# A nanobody against the strands and loops of an AraC family regulator

The surface we are looking at belongs to an AraC family transcriptional regulator from Novosphingobium. The nanobody covered a patch of strands and adjoining loops, where aromatic and aliphatic side chains lay among charged ones. Every structure and binding outcome here came from prediction, with nothing measured.

The target sequence: MFRDAPRASRPARHHRTAGERLWHALSALAGARAILVSQRETPWASVTFSGARHSFTLRFDEAEAIEDGEHLIAVLPDHPFHIPGHLVADASVARADHTLLPAPRLELDIDILLLEAS

The starting nanobody: QVQLQESGGGLVQAGGSLRLSCAASGFSSGILVMGWYRQAPGKEREFVAAIFTQYVTFYADSVKGRFTISRDNAKNTVYLQMNSLKPEDTAVYYCAANEDDEDTSEDYWGQGTQVTVSS

Backbone model:
Amino acid sequence: MFRDAPRASRPARHHRTAGERLWHALSALAGARAILVSQRETPWASVTFSGARHSFTLRFDEAEAIEDGEHLIAVLPDHPFHIPGHLVADASVARADHTLLPAPRLELDIDILLLEAS
Amino acid sequence: QVQLQESGGGLVQAGGSLRLSCAASGFSSGILVMGWYRQAPGKEREFVAAIFTQYVTFYADSVKGRFTISRDNAKNTVYLQMNSLKPEDTAVYYCAANEDDEDTSEDYWGQGTQVTVSS
Repeated sequence: MFRDAPRASRPARHHRTAGERLWHALSALAGARAILVSQRETPWASVTFSGARHSFTLRFDEAEAIEDGEHLIAVLPDHPFHIPGHLVADASVARADHTLLPAPRLELDIDILLLEAS
Repeated sequence: QVQLQESGGGLVQAGGSLRLSCAASGFSSGILVMGWYRQAPGKEREFVAAIFTQYVTFYADSVKGRFTISRDNAKNTVYLQMNSLKPEDTAVYYCAANEDDEDTSEDYWGQGTQVTVSS
């Protein structure tokens, strides 16, 4: 009931995963014009900490959406995420790729290190 | 190739202060987290404090309010300011680090520096 990886038997209800909760919080910050291109979760652990690196690729098409992406770059590192049972140890823009042709576009790779609270 | 070098340990009276430093070298990627652990004679190594690249910090309950961890990302150096020291803080203090590399989770350790707090 931790990670949402359904087993052969079916649960009576589905619980949102930490990654789903994180995307919900990130999408609210990024705004309605943000397009989720991909989301990937990579387990991460050290001697003290365990959790996962959550990698999001977002796309912002045209001038208004690009402004939303630029705002996200500015606020993401200090944003106080609240994900039950977890702590955000790092939130950064790993890549920002502006293109002008054939049309204006901003693409962001966002990495969020989400630690399990113990 | 990877090295963590601690310094700043020593003998101090209870109530005193010390500042530990740990300089990291040989990392090909950035350093995601740096931290301090300690081991007293006859006890297991325990977590003291950690600091991530964007300065999010974590402390063991036993040191909160007395110890402050900080880092200088330009120098790949982590510091532990230890105030209001108690005899119970006597231990070998180890620096630890993890590289900012998606494909690895290897822990790197320094050789340790002795801190002794006399009553």

Numbering runs sequentially along each chain, without an antibody scheme. Initially, the binder's CDR1 lay against target W44, CDR2 surrounded target F49, the framework met target V47 and T48, and CDR3 reached target R40 and R53. Each variant was compared with its parent sequence, the best design up to that point.

## CDR2 and CDR3

The first variant, F52N/S105T, was predicted to bind far worse. Binder F52 had nestled among target W44, F49, A89, L113 and L115, while S105 only grazed target A45. The variant could not be placed reliably. Losing a ring from that hydrophobic patch was a plausible cause, though the substitutions were not separated.

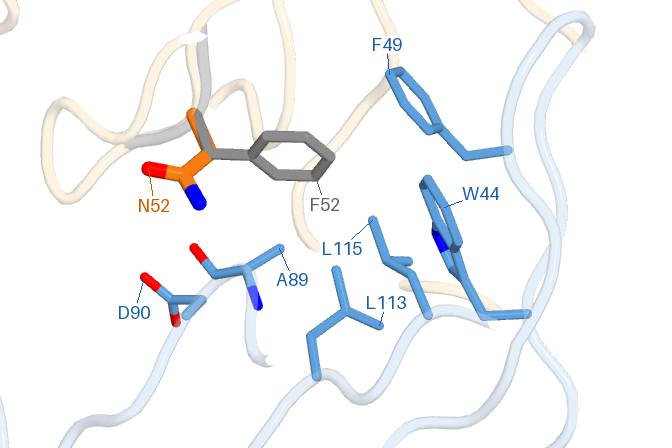
F52N overlaid on the parent's pose near target W44, F49 and L115, with the old side chain gray, the new one orange and target residues blue. These views use one predicted model apiece and draw its polar contacts as dashes; the text goes by what most predictions agree on, which may be fewer bonds.

With E102Y, computed binding stayed about level. This CDR3 position traded a salt bridge to target R40 for contact with target R53 and D111, including a hydrogen bond to D111. The exchange seemed roughly even, and the parent sequence stayed.

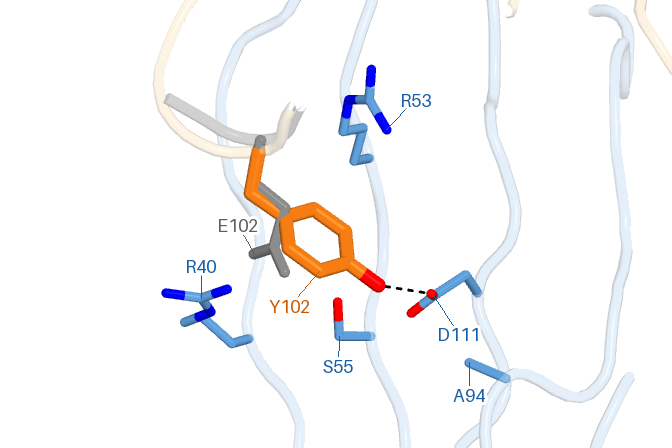
E102Y beside target R40, R53 and D111.

F58M/D107L was predicted to bind more weakly. Binder F58 had rested against target F49, L87 and L115, and D107 had hydrogen-bonded to the backbone of target V47. Methionine lacks the flat ring and leucine cannot make that bond, but no dependable pose emerged to show what replaced them.

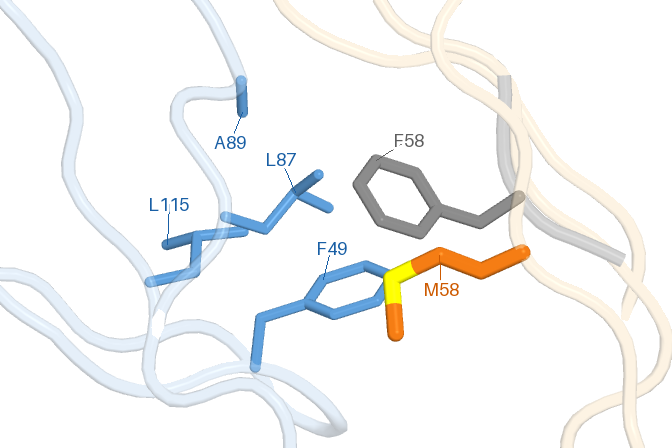
F58M with target F49, L87 and L115.

For F58Y/E102S, computed binding went down sharply. The substitutions added a hydroxyl beside the hydrophobic patch and removed the charge that had paired with target R40. The binder's placement was uncertain, and neither change could be blamed alone.

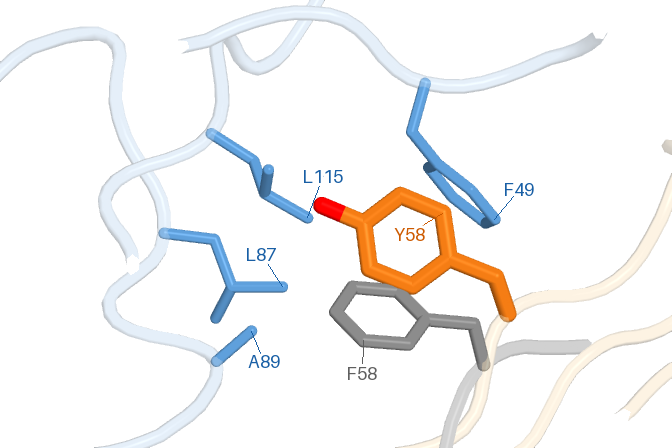
F58Y near target F49, L87 and L115.

## CDR1 and its neighbours around target W44 to F49

V33Y/E102Y/D103T/T104S was predicted to bind better and became the parent sequence. In CDR1, V33 had touched only target W44, whereas tyrosine also reached S46 and F49 and hydrogen-bonded to S46. Binder Y102 again met target R53 and D111, while positions 103 and 104 made no lasting contact. Since E102Y alone had been neutral, Y33 was a likely contributor, although it was never isolated.

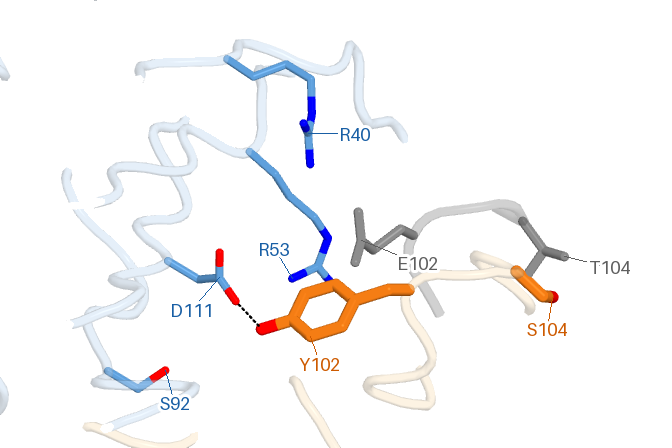
E102Y and T104S with target R40, R53 and D111.

Y33F/Q54N/N98H/D101T lowered computed binding. Without its hydroxyl, binder residue 33 lost the bond to target S46, and its contact with W44 went too. In CDR2, N54 exchanged target P77, D90 and A91 for bonds to the V88 and A89 backbone. Binder H98 and T101 only brushed the target. The missing hydroxyl was one possible explanation among several.

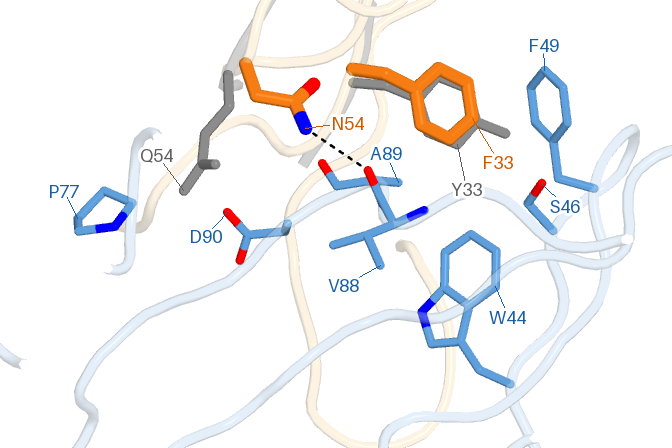
Y33F and Q54N with target S46, F49, V88 and A89.

Y33H/N98G was also predicted to bind worse. The smaller histidine ring only skimmed target S46, and glycine gave up the faint contacts of binder N98 with target W44 and S46. This suggested that the target loop was less well covered.

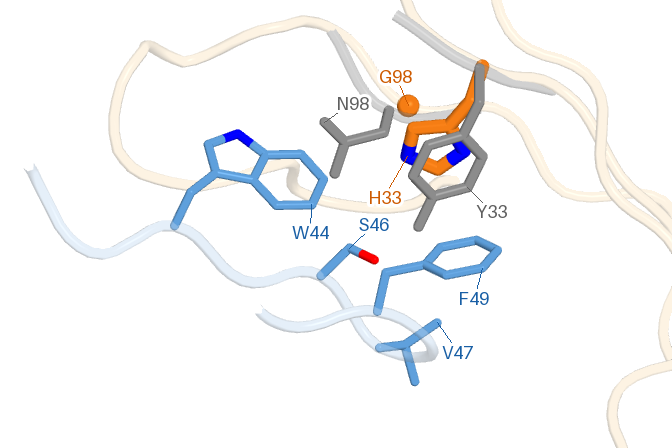
Y33H and N98G facing target W44, S46 and F49.

With Y33N/N98T, computed binding went down. Binder N33 hardly reached target W44, T98 stayed marginal, and Q54 lost its hydrogen bonds to target D90 and A91. A short polar side chain apparently could not stand in for tyrosine.

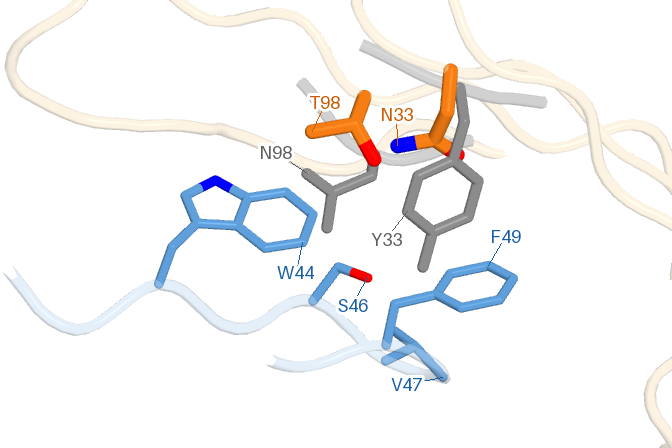
Y33N and N98T beside target W44, S46 and F49.

L32D/Y33R/F52I/F58I was predicted to bind much more weakly. Binder L32 had lain against target W44, D90 and L113, so aspartate risked both burial of a charge and repulsion from D90. The other substitutions removed aromatic rings from around target F49. With no trustworthy pose, these remained inferences.

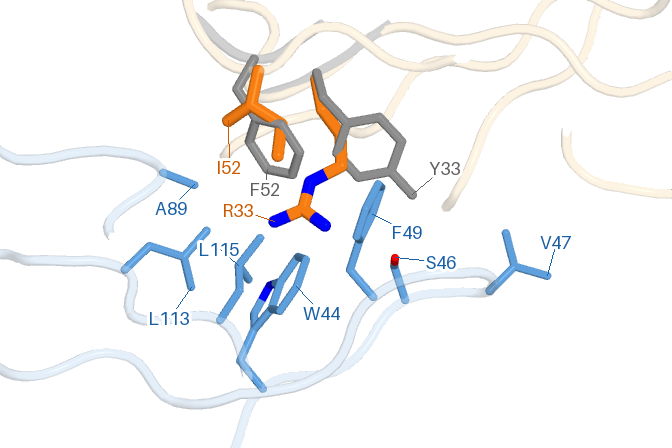
Y33R and F52I overlaid on the parent's pose, near target W44, F49 and L115.

Y33I/D100N reduced computed binding. Isoleucine kept only a glancing contact with target F49. In CDR3, N100 avoided the nearby negative charge of target D90, but swapped the salt bridge to target R53 for a hydrogen bond. Losing either the ring or the ion pair could have mattered.

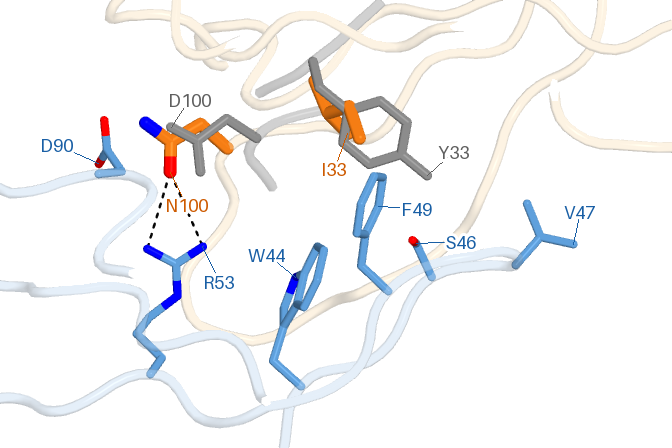
Y33I and D100N with target F49, R53 and D90.

## CDR2 and the patch around target L87

L32W/F52I/F58M/N98I was predicted to bind far worse. Binder F52 and F58 had both met target F49 and L115, and their replacements kept the hydrophobic character while changing the shape. Tryptophan also added bulk beside target W44. No convincing arrangement emerged, suggesting that hydrophobicity alone was insufficient.

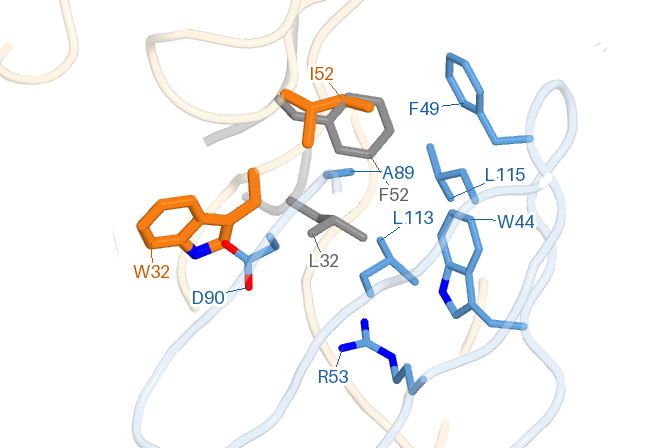
F52I and L32W overlaid on the parent's pose, near target W44, F49 and L113.

F58Y/D101T was predicted to bind more tightly, and both substitutions were carried forward. Binder Y58 kept target F49 and L87, exchanged L115 for A117, and hydrogen-bonded to S118. T101 had no consistent partner. The steep drop with F58Y/E102S therefore probably reflected E102S or that earlier background, rather than a general intolerance of tyrosine here.

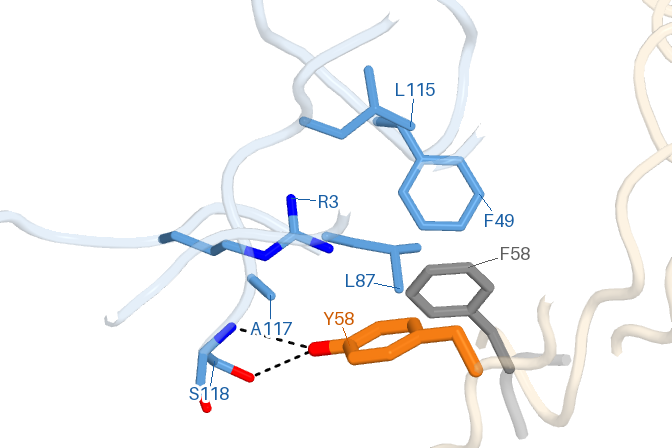
F58Y among target F49, L87, A117 and S118.

For Y58N/D100E/S105A/D107E, computed binding fell. Binder N58 still reached target F49, L87 and S118 but lost A117, and E100 kept the salt bridge to target R53. Positions 100, 105 and 107 lost their respective hydrogen bonds to target W44 and the backbones of A45 and V47. Conserving charge, as aspartate to glutamate does, need not conserve geometry.

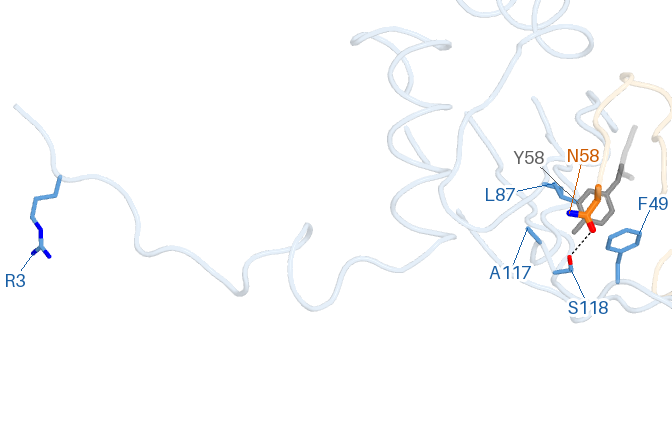
Y58N with target F49, L87, A117 and S118.

V56I/S105A was predicted to bind much worse. In CDR2, I56 kept target L87 but lost A89, while binder A105 stayed against target W44 without serine's bond to the A45 backbone. Binder F47 and Q54 also lost contacts, so the extra bulk at 56 may have shifted the fit.

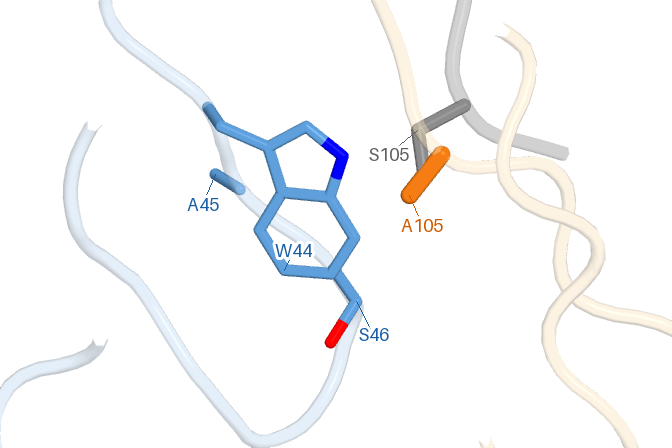
S105A beside target W44, A45 and S46.

V56I/D100P brought computed binding down. Again I56 lost target A89, and binder F47 left target F49. Proline touched target W44 but could supply neither aspartate's hydrogen bond to it nor the salt bridge to R53. The recurring losses cast suspicion on isoleucine, though it was never tested alone.

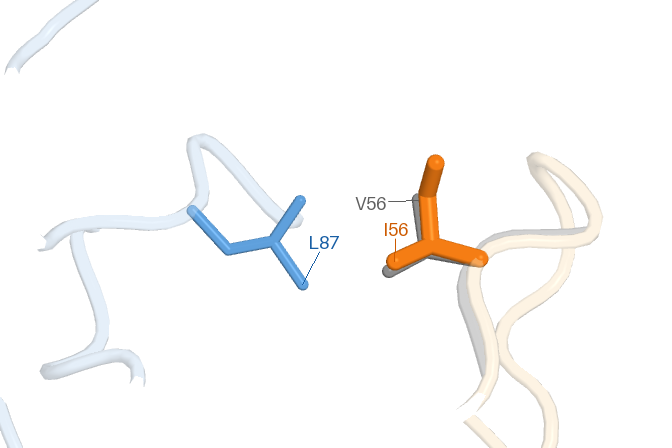
V56I near target L87, with the old binder overlaid on the new pose.

## CDR2 and the base of CDR3

With Q54N/N98F, computed binding went up, giving a new parent sequence. Binder N54 left target P77, D90 and A91 to hydrogen-bond with the V88 and A89 backbone. Where N98 had only grazed the target, F98 settled against V47, although binder S105 and D107 lost bonds to the target backbone. Q54N had also appeared in a losing variant, so the new hydrophobic contact was an attractive but unproven explanation.

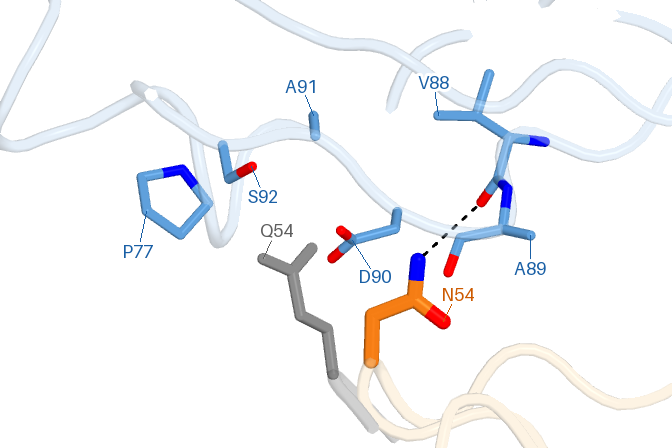
Q54N alongside target P77, V88, A89 and D90.

E99V was predicted to bind better and was kept. Neither side chain at this CDR3 position made a persistent target contact. Nearby, binder S104 gained a hydrogen bond to the backbone of target A45 as S105 lost one. The loop may have adjusted, but the contacts did not explain the gain.

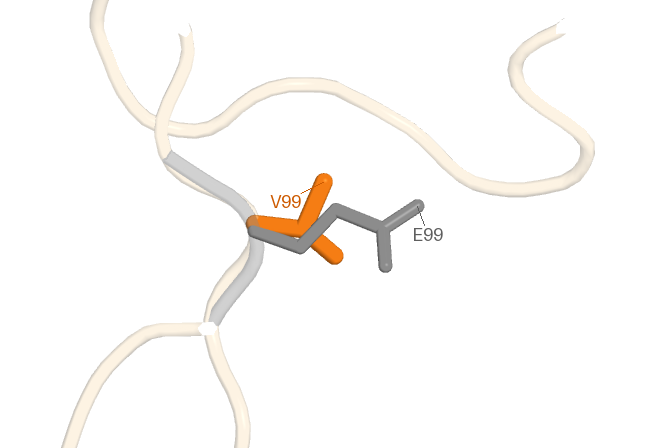
E99V, with no target residue close enough to be drawn.

## What this surface wants

The best design overall carried V33Y/Q54N/F58Y/N98F/E99V/D101T/E102Y/D103T/T104S and was predicted to bind far more tightly than the starting nanobody.

Its sequence: QVQLQESGGGLVQAGGSLRLSCAASGFSSGILYMGWYRQAPGKEREFVAAIFTNYVTYYADSVKGRFTISRDNAKNTVYLQMNSLKPEDTAVYYCAAFVDTYTSSEDYWGQGTQVTVSS

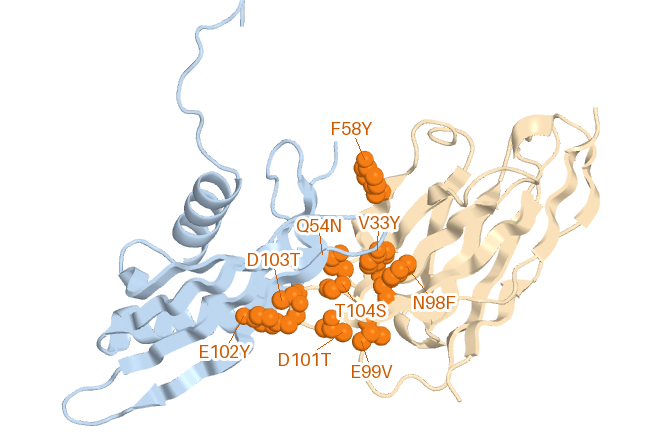
The final complex, with the target pale blue, the binder pale orange and side chains that differ from the start as orange spheres.

So what should we take away? The predictions favored aromatic rings around target F49: phenylalanine at binder position 52, and tyrosines at 33 and 58, where hydroxyls could reach target serines. Binder L32 covered target W44, while framework Y37 and F47 held the loop at T48.

Around that core, they favored binder D100 facing target R53 and W44, small hydroxyl-bearing residues at 103 to 105 alongside target W44 and A45, and valine over glutamate at 99. N54, bonded to the target backbone, was favored together with F98 against target V47. Position 102 accepted glutamate or tyrosine.

The changes to avoid, by these predictions, were removing the rings at 52 and 58, replacing Y33 or D100, and enlarging V56. Most were tested alongside other substitutions, so the overall pattern was better supported than any single preference.